# Shaping an antibody against an RTX toxin-activating lysine-acyltransferase

Target, a Rhodobacterales RTX toxin-activating lysine-acyltransferase (possibly one domain of it): MTDQKGTFPTVDAQTFASVMGQAVWLMAMSKDHRELPIKTVEELLSPAILLKQFRLYSQGKQPLAFVIWASVSDEIKARLDSGGKLQELTEWRSGANIVVVECISPLHPADTFIEKFMASAQEAQANA

Starting antibody Fv: VH: EVQLVQSGAEVKKPGASVKVSCKASGYTDIFDAMHWVRQAPGQGLEWIGGITLDDGQTIYRRKFQGRVTMTADTSTSTVYMELSSLRSEDTAVYYCARRYKASLGYWGQGTLVTVSS VL: DVQVTQSPSSLSASVGDRVTITCRSSQSLYLIYGRQLLSWYLHKPGKAPQLLIYEASNRASGVPDRFSGSGSGTDFTLTISSLQPEDFATYYCMQSVSYPRTFGQGTKVEIK

In silico complex, binder last:
């Protein structure tokens, strides 16, 4: 049993499964994501969901898009800007630079949801 | 085929407000975004802000914050930009533009707003 | 805010010339999947701006092959391989990696 006190904010098992199920559902519908290896679930979706560093956009109960983000150091941001990847869980919260790591949007333009997310993130930083 | 048709030219006095409309025809995705860009005489292009059509979410350039309001009417596929407390330096041609990818792919014909005493 | 700066501010050229305009960003314009969020626009007085290049190097629909874009990270170039009479205009780059969207100051291409 994991020690919930010694980790990032706790996500209960039902919520985790529900969010994961919806994210995988969107991946399966996405031309850009359906061919990704299953390890992507563990390497990308799990960290995002456990850290609550995602945004699920829906219309009613229908999932539309899943945006994954990180708050990274200047050093990590430079790596990502050069085409690199996050390599360790600690990198997801390594600094103040908000970056979109992934956007799964099979039915509508991904830029719609990336822009919605970035606008919200910029607003939150301005109010902090 | 996307077409953006803007409302006609306006002449205003300092301190007044102006509301410019931009009607989209053809393809309409409620998750599209519309942007507003202006060009004052002798100046370059200046981004003012944008609005997402599905929920009316807006973001504005800081210098316009508090003076600009963007709204959307999805039933008529029309977005509006209202600029208040007009000054002479607000004289410009105002363009709406629809997002294409992360760029501004389709543009309205422009609306000249003249602010003079 | 991310600033983009164009060079030169103006240039004179003849029909048939090769024209090169540069755009430099204060920050990297990379987004996920290798996308570089720099776009180029053509603007003539009395007309709406026209998108030429999106994501640094992709020609928009209907844009002639003589227009090409290149560059990455912070340094970008628009090239017109053989200038035509209709290409005399002002050209702008714009970054869209963050808000606010910001344009370069413009490059006026004039007939020699």
């Amino acid at each position: 049993m994991t020690d919930q006190k010694g980790t990032f904010p706790t996500v209960d098992a039902q919520t985790f499964a529900s969010v994961m199920g919806q994210a995988v559902w969107l991946m399966a519908m996405s031309k850009d994501h359906r061919e990704l290896p299953i390890k992507t679930v563990e390497e990308l979706l799990s960290p995002a969901i456990l850290l609550k560093q995602f945004r699920l956009y829906s219309q009613g109960k229908q999932p539309l898009a899943f945006v994954i983000w990180a708050s990274v150091s200047d050093e990590i941001k430079a790596r990502l800007d050069s085409g690199g990847k996050l390599q360790e869980l600690t990198e997801w919260r390594s600094g103040a630079n908000i970056v979109v790591v992934e956007c799964i949007s099979p039915l509508h333009p991904a830029d719609t949801f990336i822009e919605k997310f970035m606008a919200s993130a910029q607003e939150a930083q301005a109010n902090a | 085929e996307v077409q953006l048709v803007q409302s006609g030219a306006e002449v205003k006095k300092p301190g007044a407000s102006v509301k410019v409309s931009c009607k989209a025809s053809g393809y309409t995705d409620i998750f599209d975004a519309m942007h507003w860009v202006r060009q004052a005489p002798g100046q370059g292009l200046e981004w003012i802000g944008g609005i997402t059509l599905d929920d009316g979410q807006t973001i504005y350039r800081r210098k316009f914050q508090g003076r600009v309001t963007m709204t959307a009417d999805t039933s008529t596929s029309t977005v509006y930009m209202e600029l208040s407390s007009l000054r002479s330096e607000d004289t410009a041609v105002y363009y709406c533009a629809r997002r294409y990818k992360a760029s501004l792919g389709y543009w309205g014909q422009g609306t000249l707003v003249t602010v003079s005493s | 805010d991310v600033q983009v700066t164009q060079s030169p501010s103006s240039l004179s050229a003849s029909v048939g010339d090769r024209v090169t305009i540069t755009c430099r960003s204060s920050q990297s314009l990379y987004l996920i999947y290798g996308r570089q969020l720099l776009s180029w626009y053509l603007h003539k007085p009395g007309k709406a701006p026209q998108l030429l290049i999106y994501e640094a190097s992709n020609r928009a629909s209907g844009v002639p092959d003589r227009f090409s874009g290149s560059g990455s990270g912070t340094d970008f170039t628009l090239t017109i391989s053989s200038l035509q009479p209709e290409d005399f205009a002002t050209y702008y780059c714009m970054q869209s990696v963050s808000y606010p969207r910001t344009f370069g100051q413009g490059t006026k291409v004039e007939i020699k």

H: and L: mark the binder's heavy and light chains, each numbered sequentially; unprefixed residues belong to the target. Every structure and outcome here is computed, with nothing measured in a laboratory.

The site centres on a target helix carrying charged D111, E115 and K116 among nonpolar I114, M118 and A119. It extends to the strand at V100 to C103 and another helix at L80 and D81. Each mutant is made from, and compared with, the working design, the best so far.

## 1. L:Y30T and L:I32V

Is L:Y30T with L:I32V a neutral change?

Result: No, it is predicted to be detrimental. L:Y30 rests against D81, and L:I32 against V100, V101 and E102. Smaller side chains may cover these surfaces poorly, but the mutant has no reliable pose, and neither mutation can be singled out.

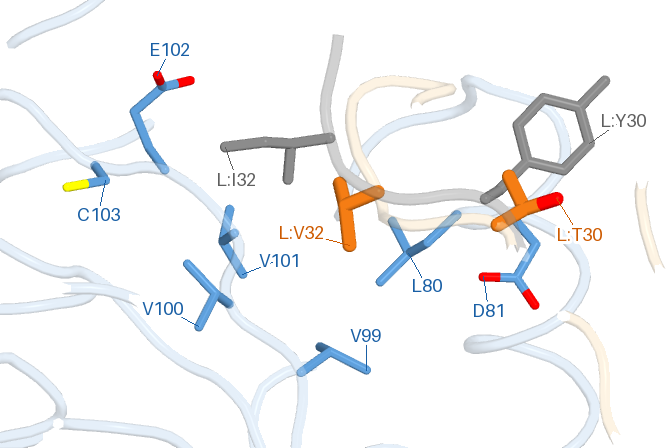
L:Y30T and L:I32V near D81 and V100 to E102, with old side chains gray, new ones orange and target residues blue. The close-ups each come from a single predicted structure, whose polar contacts are dashed; the text follows the consensus of the predictions, so the two can differ.

## 2. H:F31R and H:R99L

Should we worry that H:F31R with H:R99L might hurt binding?

Result: Yes, binding is predicted to worsen. H:F31 nestles against L64, H108, T112 and F113, while H:R99 forms a salt bridge with E115. The mutations put charge at a largely nonpolar patch and remove it from an acidic one. Either could matter; the new pose is uncertain.

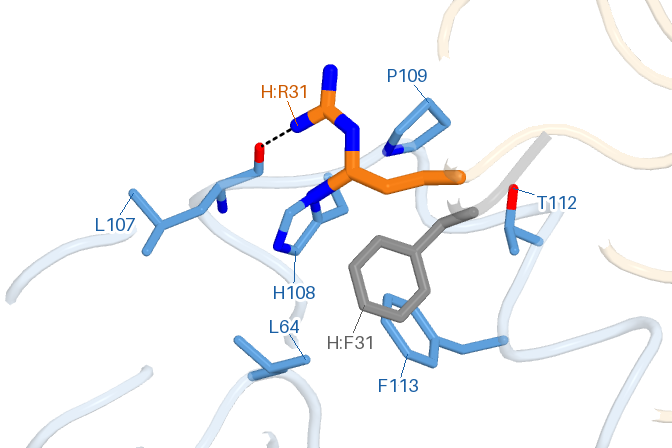
H:F31R beside L64, H108, T112 and F113.

## 3. H:F31L

Is H:F31L a good or bad idea for binding?

Result: Bad; predicted binding drops. Leucine stays hydrophobic, yet the complex cannot be placed confidently. The patch around L64 and F113 may need a broad aromatic ring.

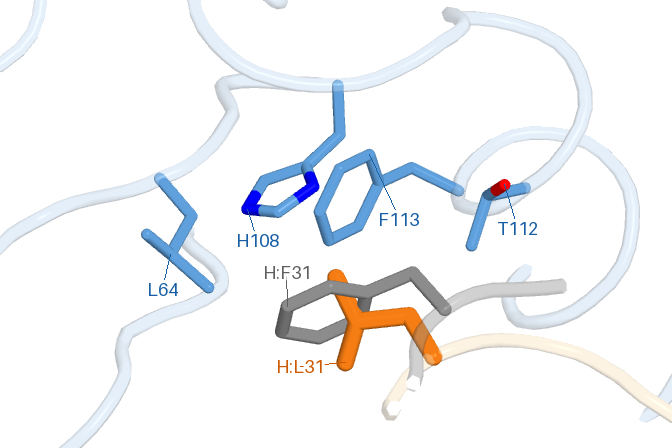
H:F31L with L64, H108, T112 and F113.

## 4. L:Y99F

Does the L:Y99F mutant bind more strongly than the working design?

Result: Yes, far more strongly in the prediction, and it becomes the working design. Tyrosine touches A119 and makes a backbone hydrogen bond to Q122; phenylalanine lies against E115, M118 and A119. Losing the hydroxyl probably lets the ring settle onto the helix's nonpolar surface.

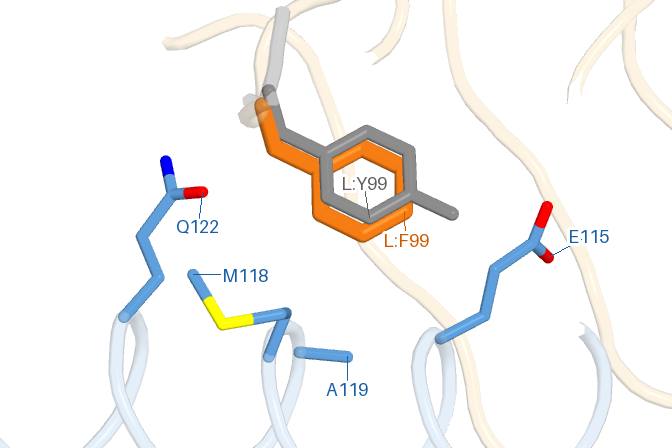
L:Y99F beside E115, M118, A119 and Q122.

## 5. L:P100H

Is L:P100H neutral for binding?

Result: No, it is predicted to be strongly detrimental. Proline only grazes Q122, and histidine finds no lasting partner. Elsewhere, H:Q57 loses K116 and S120, although the light chain gains contacts with L80 and I114. Proline may maintain a loop shape that positions the wider interface.

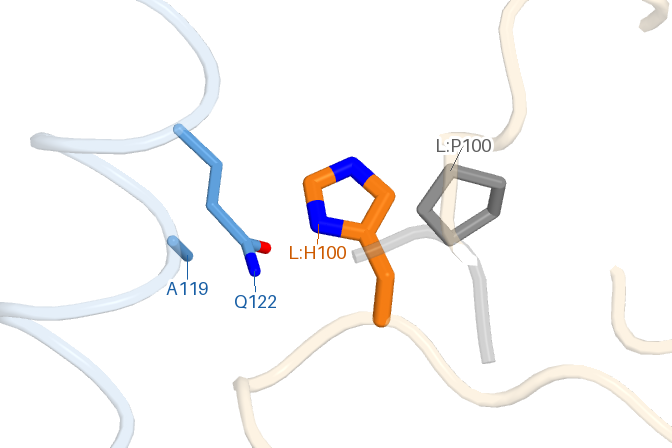
L:P100H near A119 and Q122, with the old binder laid onto the new pose.

## 6. H:R99Y

Is there reason to fear that H:R99Y harms binding?

Result: Yes, predicted binding worsens greatly. Arginine lies against D111, hydrogen-bonds to T112 and pairs with E115. The mutant has no dependable pose, plausibly because tyrosine cannot balance these acids.

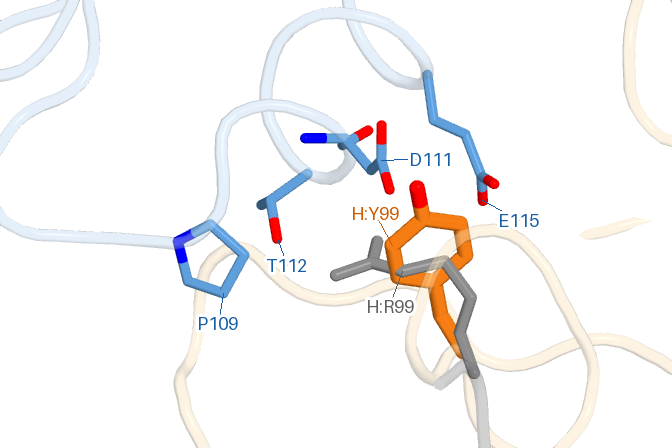
H:R99Y with D111, T112 and E115.

## 7. L:Y30R

L:Y30R: good idea or bad?

Result: Bad; modelled binding falls. Tyrosine covers L80 and D81. Arginine keeps D81 and hydrogen-bonds to its backbone but loses L80, suggesting that the added bond does not repay the lost ring packing.

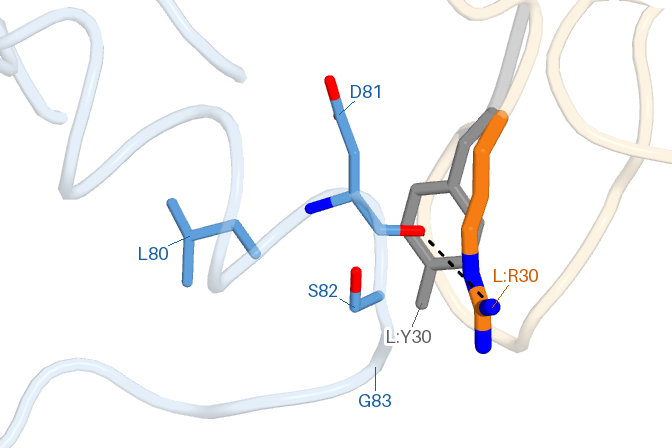
L:Y30R beside L80 and D81.

## 8. L:R35K

Is the L:R35K mutant a stronger binder than the working design?

Result: No, it is predicted to be far weaker. Arginine forms a salt bridge with D111. Lysine keeps the charge but yields no trustworthy pose, so arginine's reach or forked hydrogen-bonding tip probably matters too.

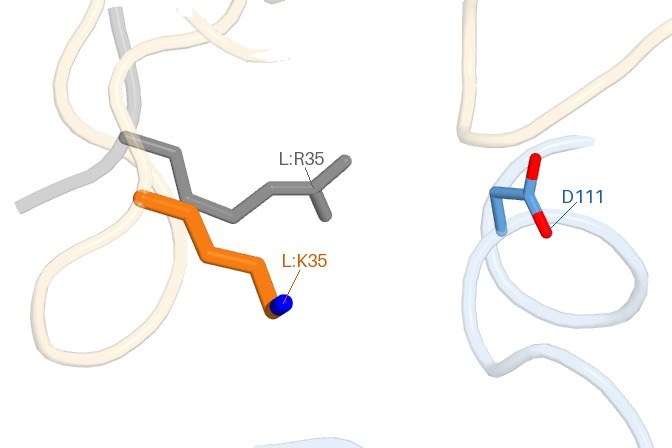
L:R35K with D111.

## 9. L:Y33F

Does L:Y33F leave binding unchanged?

Result: No, its computed effect is detrimental. Tyrosine hydrogen-bonds to the target's H33, E102 and C103 backbone. Phenylalanine still touches E102 but makes none of those bonds, suggesting that this position needs a polar group.

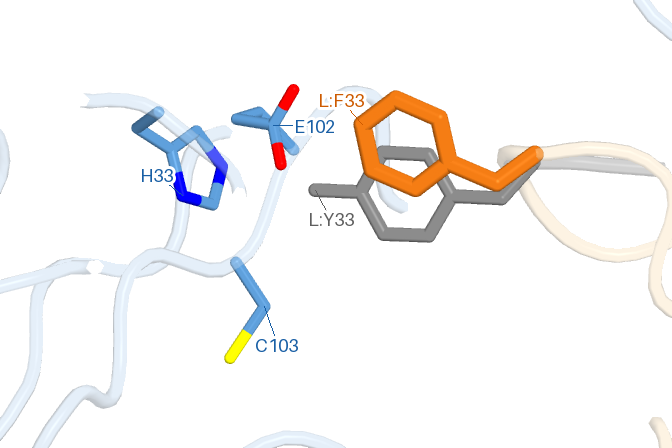
L:Y33F near the target's H33, E102 and C103.

## 10. H:A102E and L:I32Q

Should we worry about combining H:A102E and L:I32Q?

Result: Yes, binding is expected to worsen sharply. H:A102 skims D111, which could repel a glutamate. Glutamine may also suit the V100 to E102 strand less well than L:I32 does. The new pose is unreliable, and the effects cannot be separated.

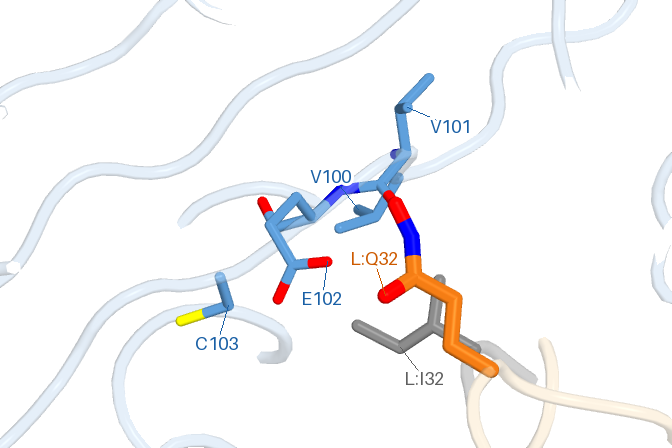
L:I32Q alongside V100 to C103.

## 11. L:R35L

Is L:R35L a good or bad move?

Result: Bad; predicted binding drops steeply. Leucine loses the D111 salt bridge and makes no stable target contact. H:F31 also loses its backbone bond to T112, and H:Q57 releases K116. Together with the lysine mutant, this suggests that arginine anchors the interface here.

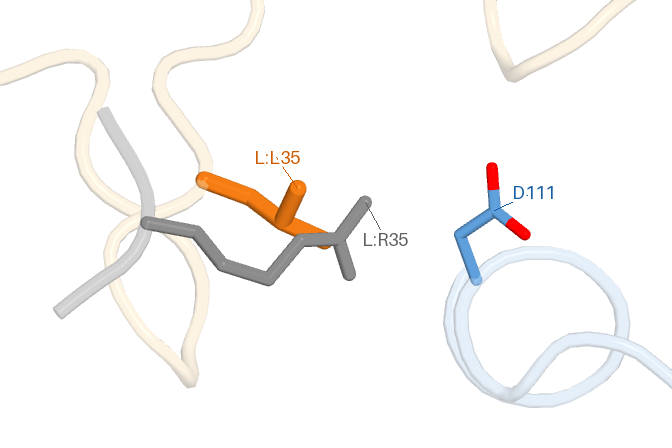
L:R35L with D111.

## 12. H:I59V

Does H:I59V give a stronger binder?

Result: No, predicted binding is about equivalent, and isoleucine stays. Valine keeps the contact with A119 and loses Q122, so that extra reach appears to add little.

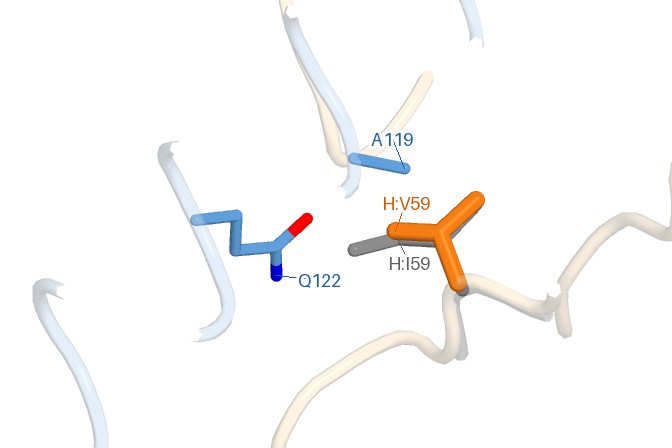
H:I59V beside A119 and Q122.

## 13. L:L31F

Is L:L31F a neutral change?

Result: No, it is predicted to be beneficial and joins the working design. Leucine hardly reaches D111 and I114, whereas phenylalanine presses against V100 and I114. The larger ring probably fills nonpolar space between strand and helix. H:H35 also gains a hydrogen bond to E115.

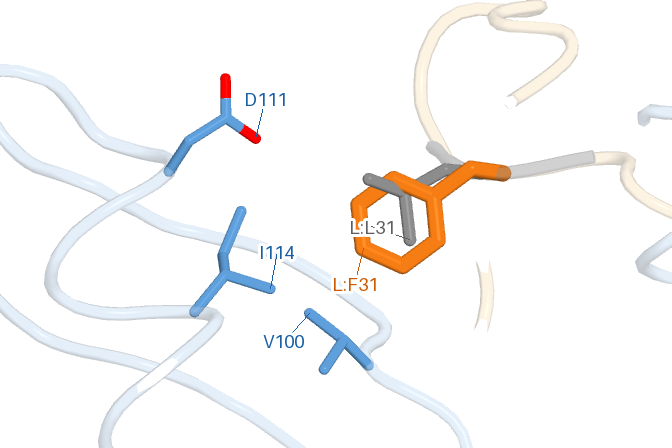
L:L31F with V100, D111 and I114.

## 14. H:A102L and L:Y33H

Might H:A102L with L:Y33H damage binding?

Result: No, the pair is predicted to enhance it, and both are kept. Where alanine only brushes D111, leucine rests on D111 and I114. Histidine retains tyrosine's hydrogen bond to E102 but loses the packing there and the bond to C103. Elsewhere, L:F31 reaches M118 and H:I59 reaches E123. Added packing may explain the gain, though neither mutation is tested alone.

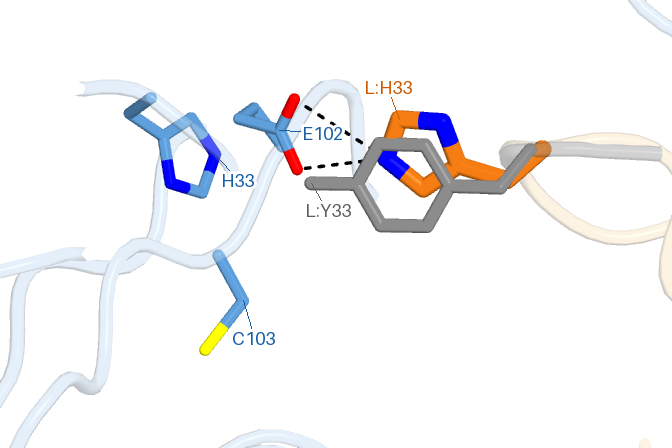
L:Y33H near the target's H33, E102 and C103.

## 15. H:D54Q

H:D54Q: good or bad for binding?

Result: Neither; predicted binding holds about steady, and aspartate stays. Glutamine gives up the K116 salt bridge without finding another partner. K116 also trades a hydrogen bond from H:T52 for one from H:Q57. Nearby H:D55 may cushion the lost charge.

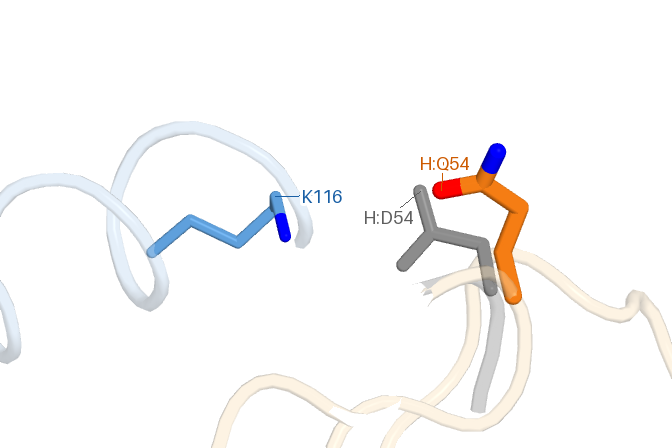
H:D54Q with K116.

## What the target wants

The best design overall: VH: EVQLVQSGAEVKKPGASVKVSCKASGYTDIFDAMHWVRQAPGQGLEWIGGITLDDGQTIYRRKFQGRVTMTADTSTSTVYMELSSLRSEDTAVYYCARRYKLSLGYWGQGTLVTVSS VL: DVQVTQSPSSLSASVGDRVTITCRSSQSLYFIHGRQLLSWYLHKPGKAPQLLIYEASNRASGVPDRFSGSGSGTDFTLTISSLQPEDFATYYCMQSVSFPRTFGQGTKVEIK

It carries L:Y99F, L:L31F, H:A102L and L:Y33H, and is predicted to bind far better than the start.

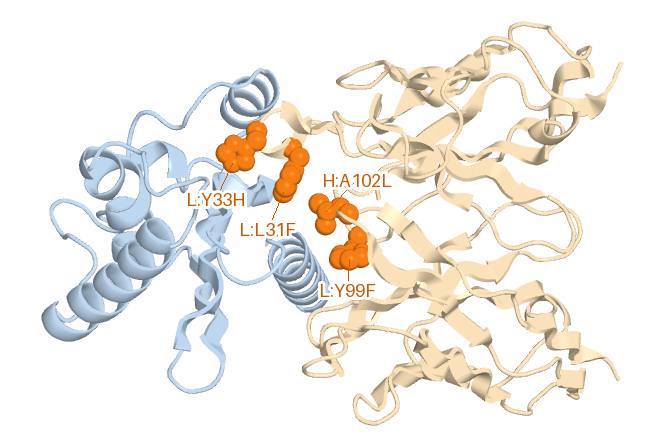
The final complex, with the target pale blue, the binder pale orange and side chains that differ from the start as orange spheres.

The predictions favor arginines facing the helix's acids: L:R35 at D111 and H:R99 at E115, supported by the untested L:R101. Around them they favor aromatic packing, with H:F31 at L64 and F113, L:Y30 at L80 and D81, L:F31 at V100 and I114, and L:F99 at M118 and A119.

L:33 appears to need a hydrogen-bonding side chain for E102. Hydrophobic residues seem to suit L:32 and H:102, though that evidence comes only from paired mutations. H:54 tolerates glutamine, and H:59 valine.

The predictions argue against replacing the tested arginines, even with lysine at L:35, trading the packing rings for smaller or charged side chains, and putting histidine in place of L:P100.